# Designing a minibinder for a Group 4 capsule protein B homolog

The target is the Group 4 capsule protein B homolog from Thalassovita.

Target sequence: MIRGLSLVFCAAIGLAGCGTLYETGSATGESNDGFANRLLGRGKDAGPQQVDVQKILTETTGPLAILSQEQTQVTILLRKIAQNGGHSTYVSDDGQSLSFRRGIITATRGGGNDLMATEMESSVALISSKREGKSNRRMHYLNGEGERFSLSFDCEVLRGKREPFVSGLISTTTQLMVEQCRSDQYEFANTYLISSDGQVLGSRQWINPQVGSVVFQMIRR

Starting binder sequence: NEFVKKIRKLFKKIMKTMFRIEKKIRKFLRKNPGDPEAQQALEDLEKLMKEFQKVMFDFHLKYPGQ

Folding the sequences together gives this model.
Amino acid sequence: MIRGLSLVFCAAIGLAGCGTLYETGSATGESNDGFANRLLGRGKDAGPQQVDVQKILTETTGPLAILSQEQTQVTILLRKIAQNGGHSTYVSDDGQSLSFRRGIITATRGGGNDLMATEMESSVALISSKREGKSNRRMHYLNGEGERFSLSFDCEVLRGKREPFVSGLISTTTQLMVEQCRSDQYEFANTYLISSDGQVLGSRQWINPQVGSVVFQMIRR
Amino acid sequence: NEFVKKIRKLFKKIMKTMFRIEKKIRKFLRKNPGDPEAQQALEDLEKLMKEFQKVMFDFHLKYPGQ
Repeated sequence: MIRGLSLVFCAAIGLAGCGTLYETGSATGESNDGFANRLLGRGKDAGPQQVDVQKILTETTGPLAILSQEQTQVTILLRKIAQNGGHSTYVSDDGQSLSFRRGIITATRGGGNDLMATEMESSVALISSKREGKSNRRMHYLNGEGERFSLSFDCEVLRGKREPFVSGLISTTTQLMVEQCRSDQYEFANTYLISSDGQVLGSRQWINPQVGSVVFQMIRR
Repeated sequence: NEFVKKIRKLFKKIMKTMFRIEKKIRKFLRKNPGDPEAQQALEDLEKLMKEFQKVMFDFHLKYPGQ
């Protein structure tokens, strides 16, 4: 429970120690369970989370990622199905999708309590350029009758340490960026692990209070 | 509609108070790092805030307009 809000602020405050959250192993062929397990608090040797990463990497081609819901530990496989400039779309086998702008989630579909759209250009600008500063967000949701509900946030983007990222076929150094957001009723923080070429390879991002945060982790680029 | 507006206003007041309490506990912890009772109180408060935020979100989805 505390992990929702405390993990958010602890991640921001503990930037000096963020490297201990990630596996520092082999450059290739390693299981990506260590990254997700450490972020979700499941231990460093918890093993695969109902996903056989090695088999999937062997039997499929193209960009792959794992998405885990922090509150439930449910883990699903995502495949990239579209890329248009800085916008990308990933889909799961059961038809859920996530849309991204430069690695920041803009929308979800098919999972219930979906994020319908996000206005977040100032956060995208800071995070994608690895710069600190103030930003804002507006997040839009629809109920079952198609009625819109929106939340607005004031945010601060902070720059953390560089740290190794080892996940599936990926082994590289990333820059940690933290986005801390607050409104009069809600607060959250997001984290992003950004490669030298500007791609977000891993992230923890809040969707809404019911879904909580999701952990996105690429295993093949 | 007026009932929904009153509930929303009360939600905001409750969260403002919870955030104020959180700020005070964090200030105490900055002056007293590692205090186990204050750390536990912060953890408990954050858990309560998370659960209450779920309740507020569901209410807002059910009654998104006035």

All structures and binding outcomes here are computed predictions, not laboratory measurements.

## p.Leu61Phe

What happens when the binder's Leu61, in helix 2, becomes a larger aromatic residue?

The mutant ranks worse than the parent sequence, the best design so far, and is dropped. Leu61 rests against target Asn143 and hydrogen-bonds to it through its own backbone. Phenylalanine keeps both contacts and also reaches target Asn113, Leu142 and Phe149, while binder His60 loses its hydrogen bond to target Gln185. The ring may be too bulky here despite its extra contacts.

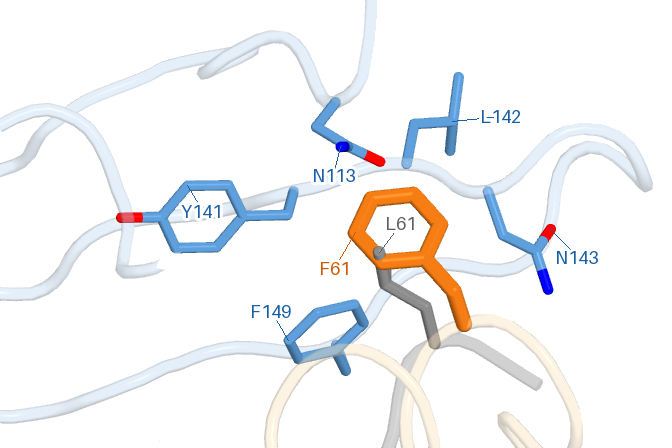
The p.Leu61Phe mutation near target Asn113, Leu142, Asn143 and Phe149, with the old side chain gray, the new one orange and target residues blue. Throughout, dashed lines are the polar contacts of just the one model drawn; the text goes by what most predictions agree on, which may be fewer bonds.

## p.Leu61Asn

How does a small polar side chain fare at the same position?

It ranks about the same and is not kept. Asparagine only grazes target Asn143 and its neighbors, and the backbone hydrogen bond disappears. The binder shifts: its Phe57 gains contact with target Gln210, and its His60 hydrogen-bonds to target Tyr186 instead of Gln185. These adjustments may offset the loss.

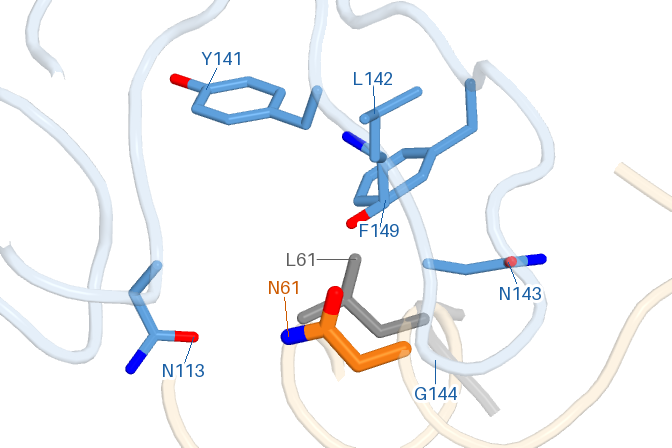
The p.Leu61Asn mutation near target Asn113, Leu142, Asn143 and Phe149.

## p.Lys16Asn + p.His60Asn

What follows from placing an asparagine in each helix?

The pair ranks worse, so the parent sequence stays. In helix 1, Lys16 has no stable contact, and its replacement just brushes target Asp184. In helix 2, Asn60 still lies against target Phe149 but lacks histidine's hydrogen bond to Gln185, and the binder shifts. Asparagine may be too short there, though neither mutation is tested alone.

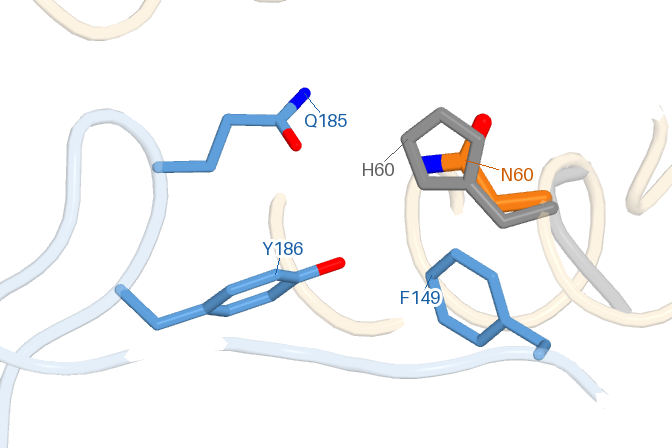
The p.His60Asn mutation beside target Phe149, Gln185 and Tyr186.

## p.Arg26Lys

Does exchanging one positive residue for another in helix 1 matter?

The ranking is essentially unchanged, and Arg26 stays. Neither side chain holds a lasting contact with the target, and the charge is preserved.

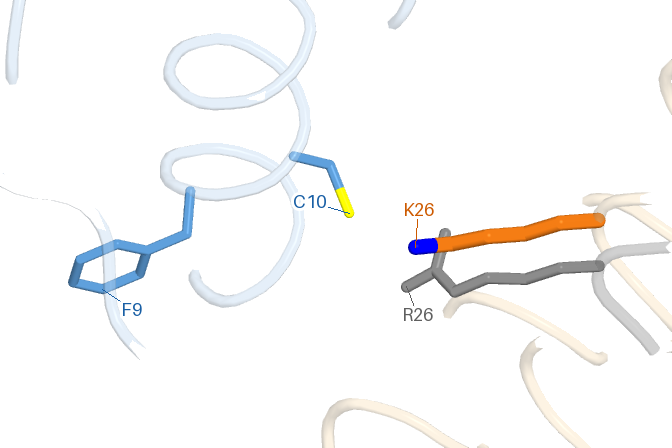
The p.Arg26Lys mutation, with target Phe9 and Cys10.

## p.Glu22Lys

What does reversing the charge at position 22 in helix 1 do?

This design ranks better and becomes the parent sequence. Binder Glu22 sits close to target Glu187, pairing two negative charges. Lysine forms a salt bridge with that glutamate instead, so the gain probably comes from turning repulsion into attraction.

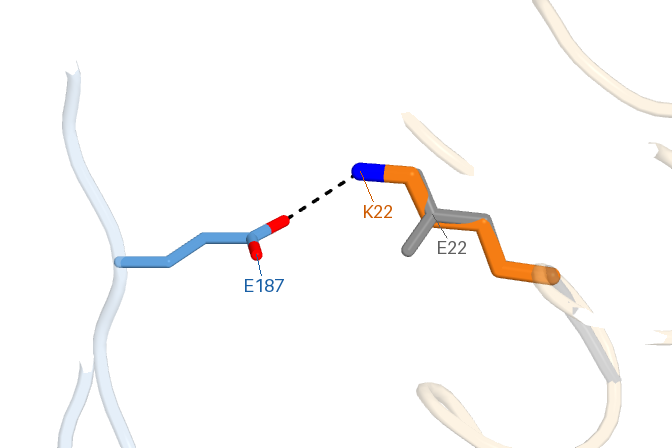
The p.Glu22Lys mutation beside target Glu187, with the old binder laid onto the new pose.

## p.Arg8Ser + p.Lys54Tyr

What happens when each helix gives up a positive charge?

The result ranks far worse and is discarded. Position 8, in helix 1, only skims target Gln185 with either residue. Lys54, in helix 2, hydrogen-bonds to target Gln71, lies against Pro209 and Gln210, and bonds to Gln210 through its backbone. Tyrosine retains only the packing against Gln210. The binder shifts, and its residues 60, 61 and 64 lose contacts too. Losing Lys54 is the likelier cause, but it is not isolated.

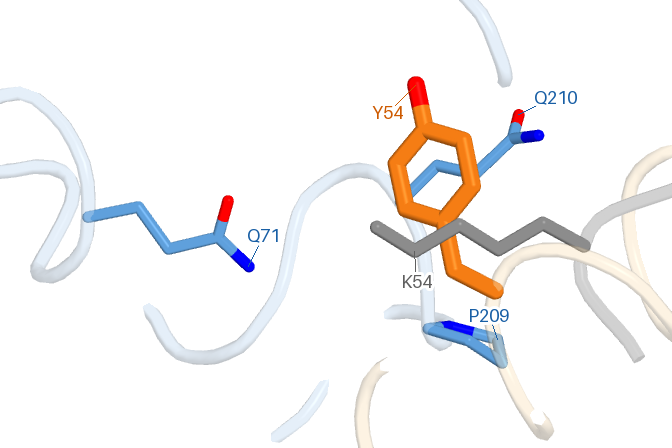
The p.Lys54Tyr mutation beside target Gln71, Pro209 and Gln210.

## p.Gln66Glu

Does an acidic residue at the binder's C-terminus change anything?

It ranks level with the parent sequence, which is retained. Neither glutamine nor glutamate at this loop position engages the target consistently, so the charge has no evident partner.

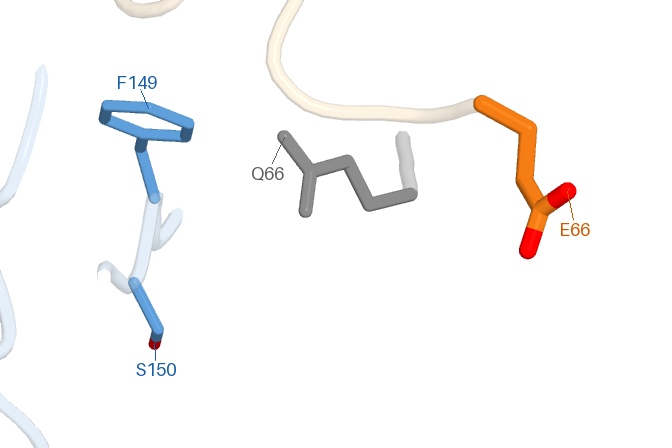
The p.Gln66Glu mutation, with target Phe149 and Ser150.

## p.Gln53Leu + p.Asp58Tyr

How does helix 2 respond to two more hydrophobic side chains?

The double mutant ranks far worse and is set aside. Gln53 hydrogen-bonds to the backbone of target Gln185 and rests on Tyr186 and Pro209, while Asp58 hydrogen-bonds to target Gln210. The mutant docks differently, with Leu53 against target Val178 and Ala189, and Tyr58 against Cys10 and Leu193 and bonded to the Pro164 backbone. Trading polar anchors for greasy surface may favor this other pose, though the two effects cannot be separated.

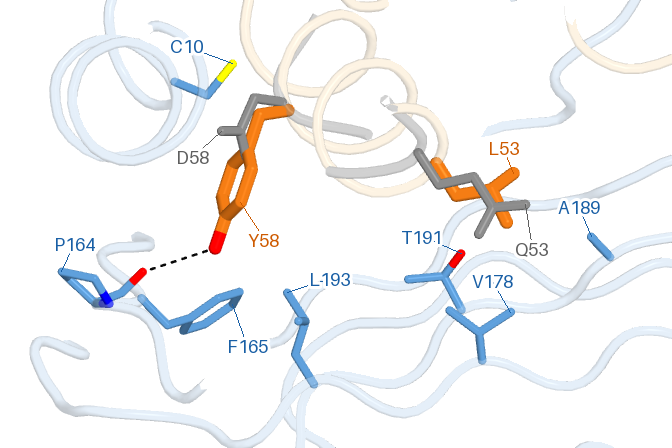
The p.Gln53Leu + p.Asp58Tyr mutations near target Cys10, Pro164, Val178, Ala189 and Leu193, with the old binder laid onto the new pose.

## p.Gln53Arg

What about a long, positive side chain at position 53?

Arginine ranks worse, and Gln53 remains. It preserves the bond to the target's Gln185 backbone and the contact with Tyr186, and adds a salt bridge to Glu187. However, it leaves target Pro209, and binder Phe19 loses contact with Gln185. Since binder Lys22 already pairs with Glu187, a second bridge may not repay the lost packing.

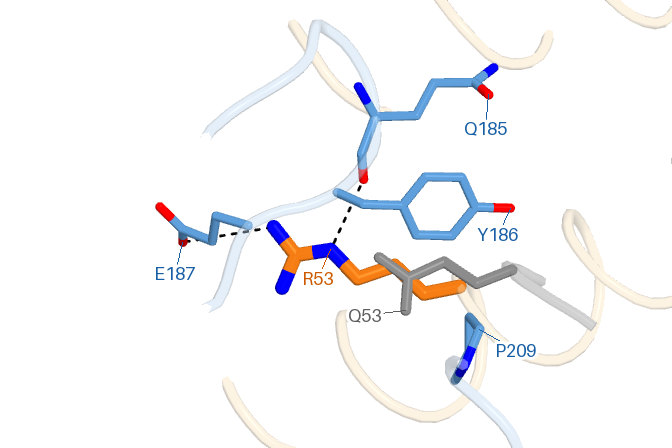
The p.Gln53Arg mutation among target Gln185, Tyr186, Glu187 and Pro209.

## p.Phe57Tyr + p.Asp58Val

What comes of adding a hydroxyl and removing the adjacent acid in helix 2?

The ranking hardly moves, and neither mutation is carried forward. Phe57 nestles among target Tyr141, Phe149, Tyr186, Asn208, Pro209 and Gln210. Tyrosine keeps this packing except against Tyr186 and adds a hydrogen bond to Asn208, while Val58 gives up the bond to Gln210. Binder Phe19 and His60 also gain contacts, so gains and losses may cancel.

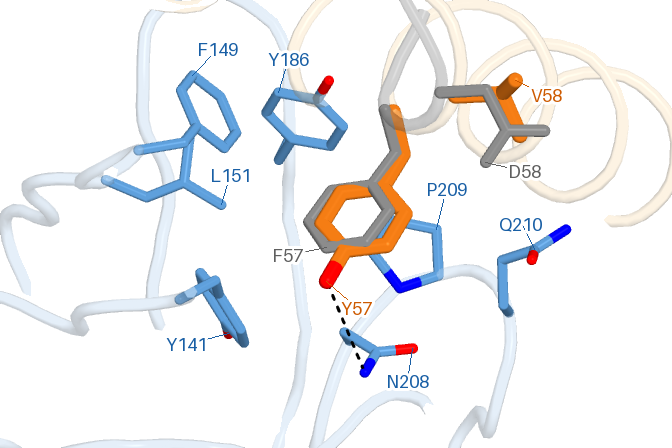
The p.Phe57Tyr + p.Asp58Val mutations near target Tyr141, Phe149, Tyr186, Asn208, Pro209 and Gln210.

## p.Met56Gln

How does an amide compare with methionine at position 56 in helix 2?

Glutamine ranks better, giving a new parent sequence. Methionine simply packs against target Gln185 and Tyr186. Glutamine does so too, but adds hydrogen bonds to Gln185's side chain and backbone, and bonds to Tyr186 through its own backbone. Three binder residues move off Gln185: Phe19 now touches target Arg182, Gln53 bonds to the Glu187 backbone, and His60 bonds to Tyr186. A similarly sized polar group seems to suit this polar loop.

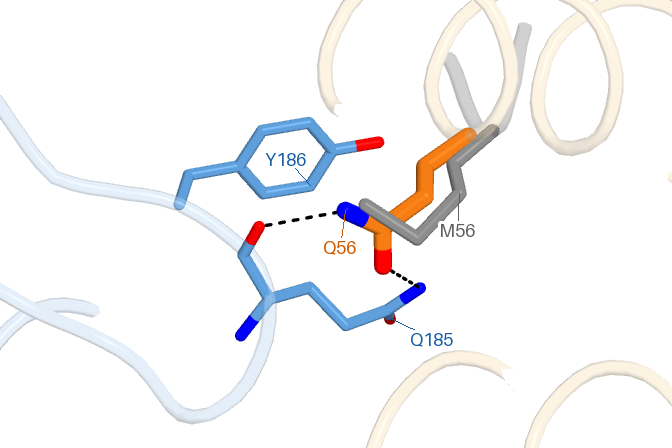
The p.Met56Gln mutation beside target Gln185 and Tyr186.

## p.Phe3Leu

Does it matter whether the start of helix 1 carries a ring?

Leucine ranks much the same and is not adopted. Position 3 makes no persistent target contact with either residue.

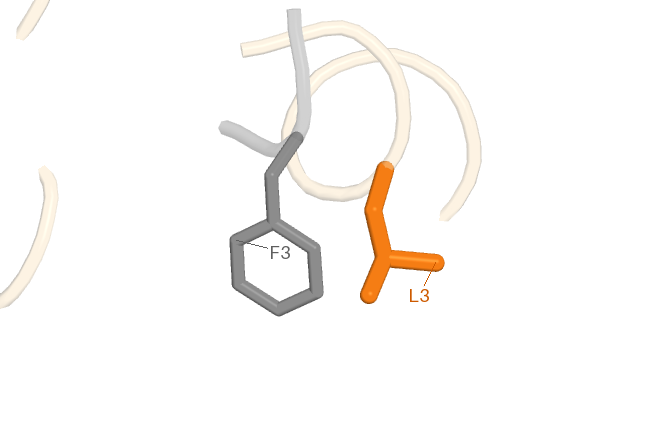
The p.Phe3Leu mutation, with no target residue close enough to draw.

## p.Pro64Leu

What happens when leucine replaces the proline in the loop after helix 2?

This variant ranks far worse, so Pro64 stays. Proline lies against target Glu147 and Phe149. Leucine keeps Phe149 and gains a backbone hydrogen bond to Asn143, but leaves Glu147. As the binder shifts, its Leu61 loses Asn143 and its Phe57 loses target Leu151. Proline's rigid ring probably holds this end in place.

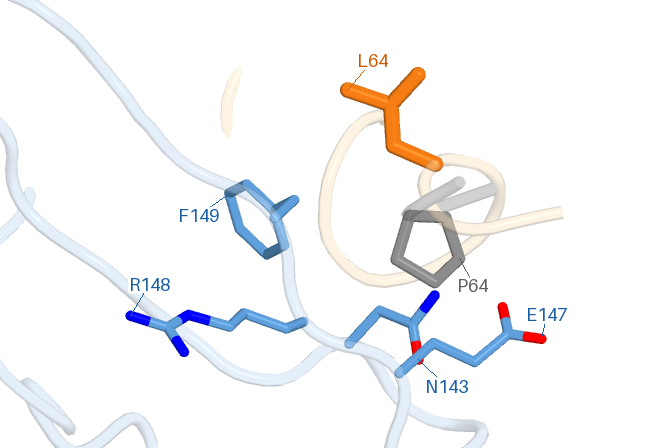
The p.Pro64Leu mutation near target Asn143, Glu147 and Phe149.

## p.Phe11Tyr

What does a hydroxyl do at position 11 in helix 1?

The two designs rank about equally, and Phe11 is kept. Both rings make only glancing contact with target Gln185, and the hydroxyl finds no target partner.

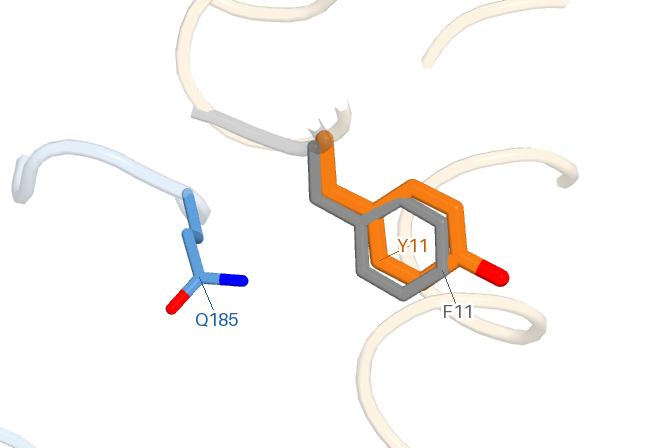
The p.Phe11Tyr mutation near target Gln185.

## p.Phe19Tyr + p.Lys23Asp

How do a hydroxyl and a charge reversal, one turn apart in helix 1, fare together?

The combination ranks better and becomes the parent sequence. Tyr19 keeps phenylalanine's packing against target Arg182 and Glu187 and adds hydrogen bonds to the backbones of Ser183 and Tyr186. Lys23 has no lasting contact, whereas Asp23 forms a salt bridge with Arg182. Binder Phe57 loses contact with target Leu151. Both mutations plausibly help, but neither is tested alone.

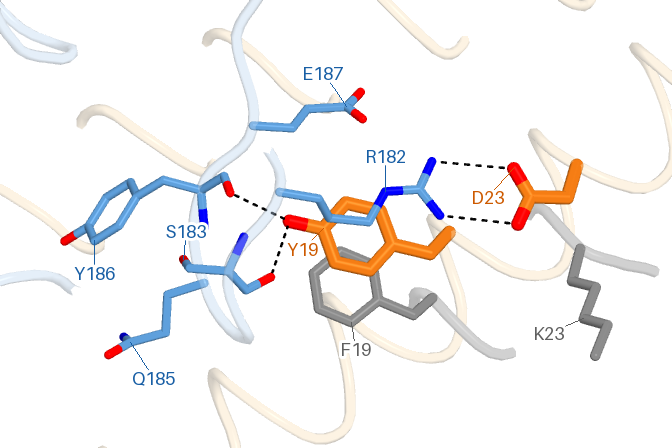
The p.Phe19Tyr + p.Lys23Asp mutations beside target Arg182, Ser183, Tyr186 and Glu187.

## The resulting design

The best design overall carries p.Phe19Tyr + p.Glu22Lys + p.Lys23Asp + p.Met56Gln. It ranks far better than the starting binder, and its interface is predicted with confidence.

Final binder sequence: NEFVKKIRKLFKKIMKTMYRIKDKIRKFLRKNPGDPEAQQALEDLEKLMKEFQKVQFDFHLKYPGQ

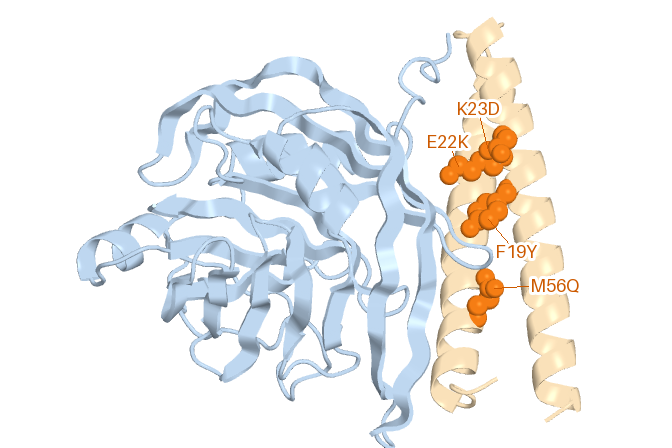
The whole final complex, with the target pale blue, the binder pale orange and side chains that differ from the start as orange spheres.

## What this target wants from a binder

The predictions favor complementary charges and hydrogen bonds along target residues 182 to 187. In the binder, that means a positive residue at 22 facing Glu187, an amide at 56 facing Gln185 and, supported only as a pair, Tyr19 with Asp23 near Arg182. Binder Lys12 and Met15, never varied, meet the same stretch.

On helix 2, the models favor keeping glutamine at 53, lysine at 54, an aromatic ring at 57 against target Tyr141, Phe149 and Pro209, and histidine at 60. The evidence for 54 and 60 comes from double mutants, and 57 is only tried as an aromatic. Position 61 tolerates leucine or asparagine, and the following loop prefers proline at 64. The substitutions tried at 3, 11, 26 and 66 make little difference.

The predictions argue against an acid at 22, arginine at 53, phenylalanine at 61, leucine at 64, and making 53 and 58 hydrophobic together. An added contact can come with a worse ranking when existing ones are disturbed.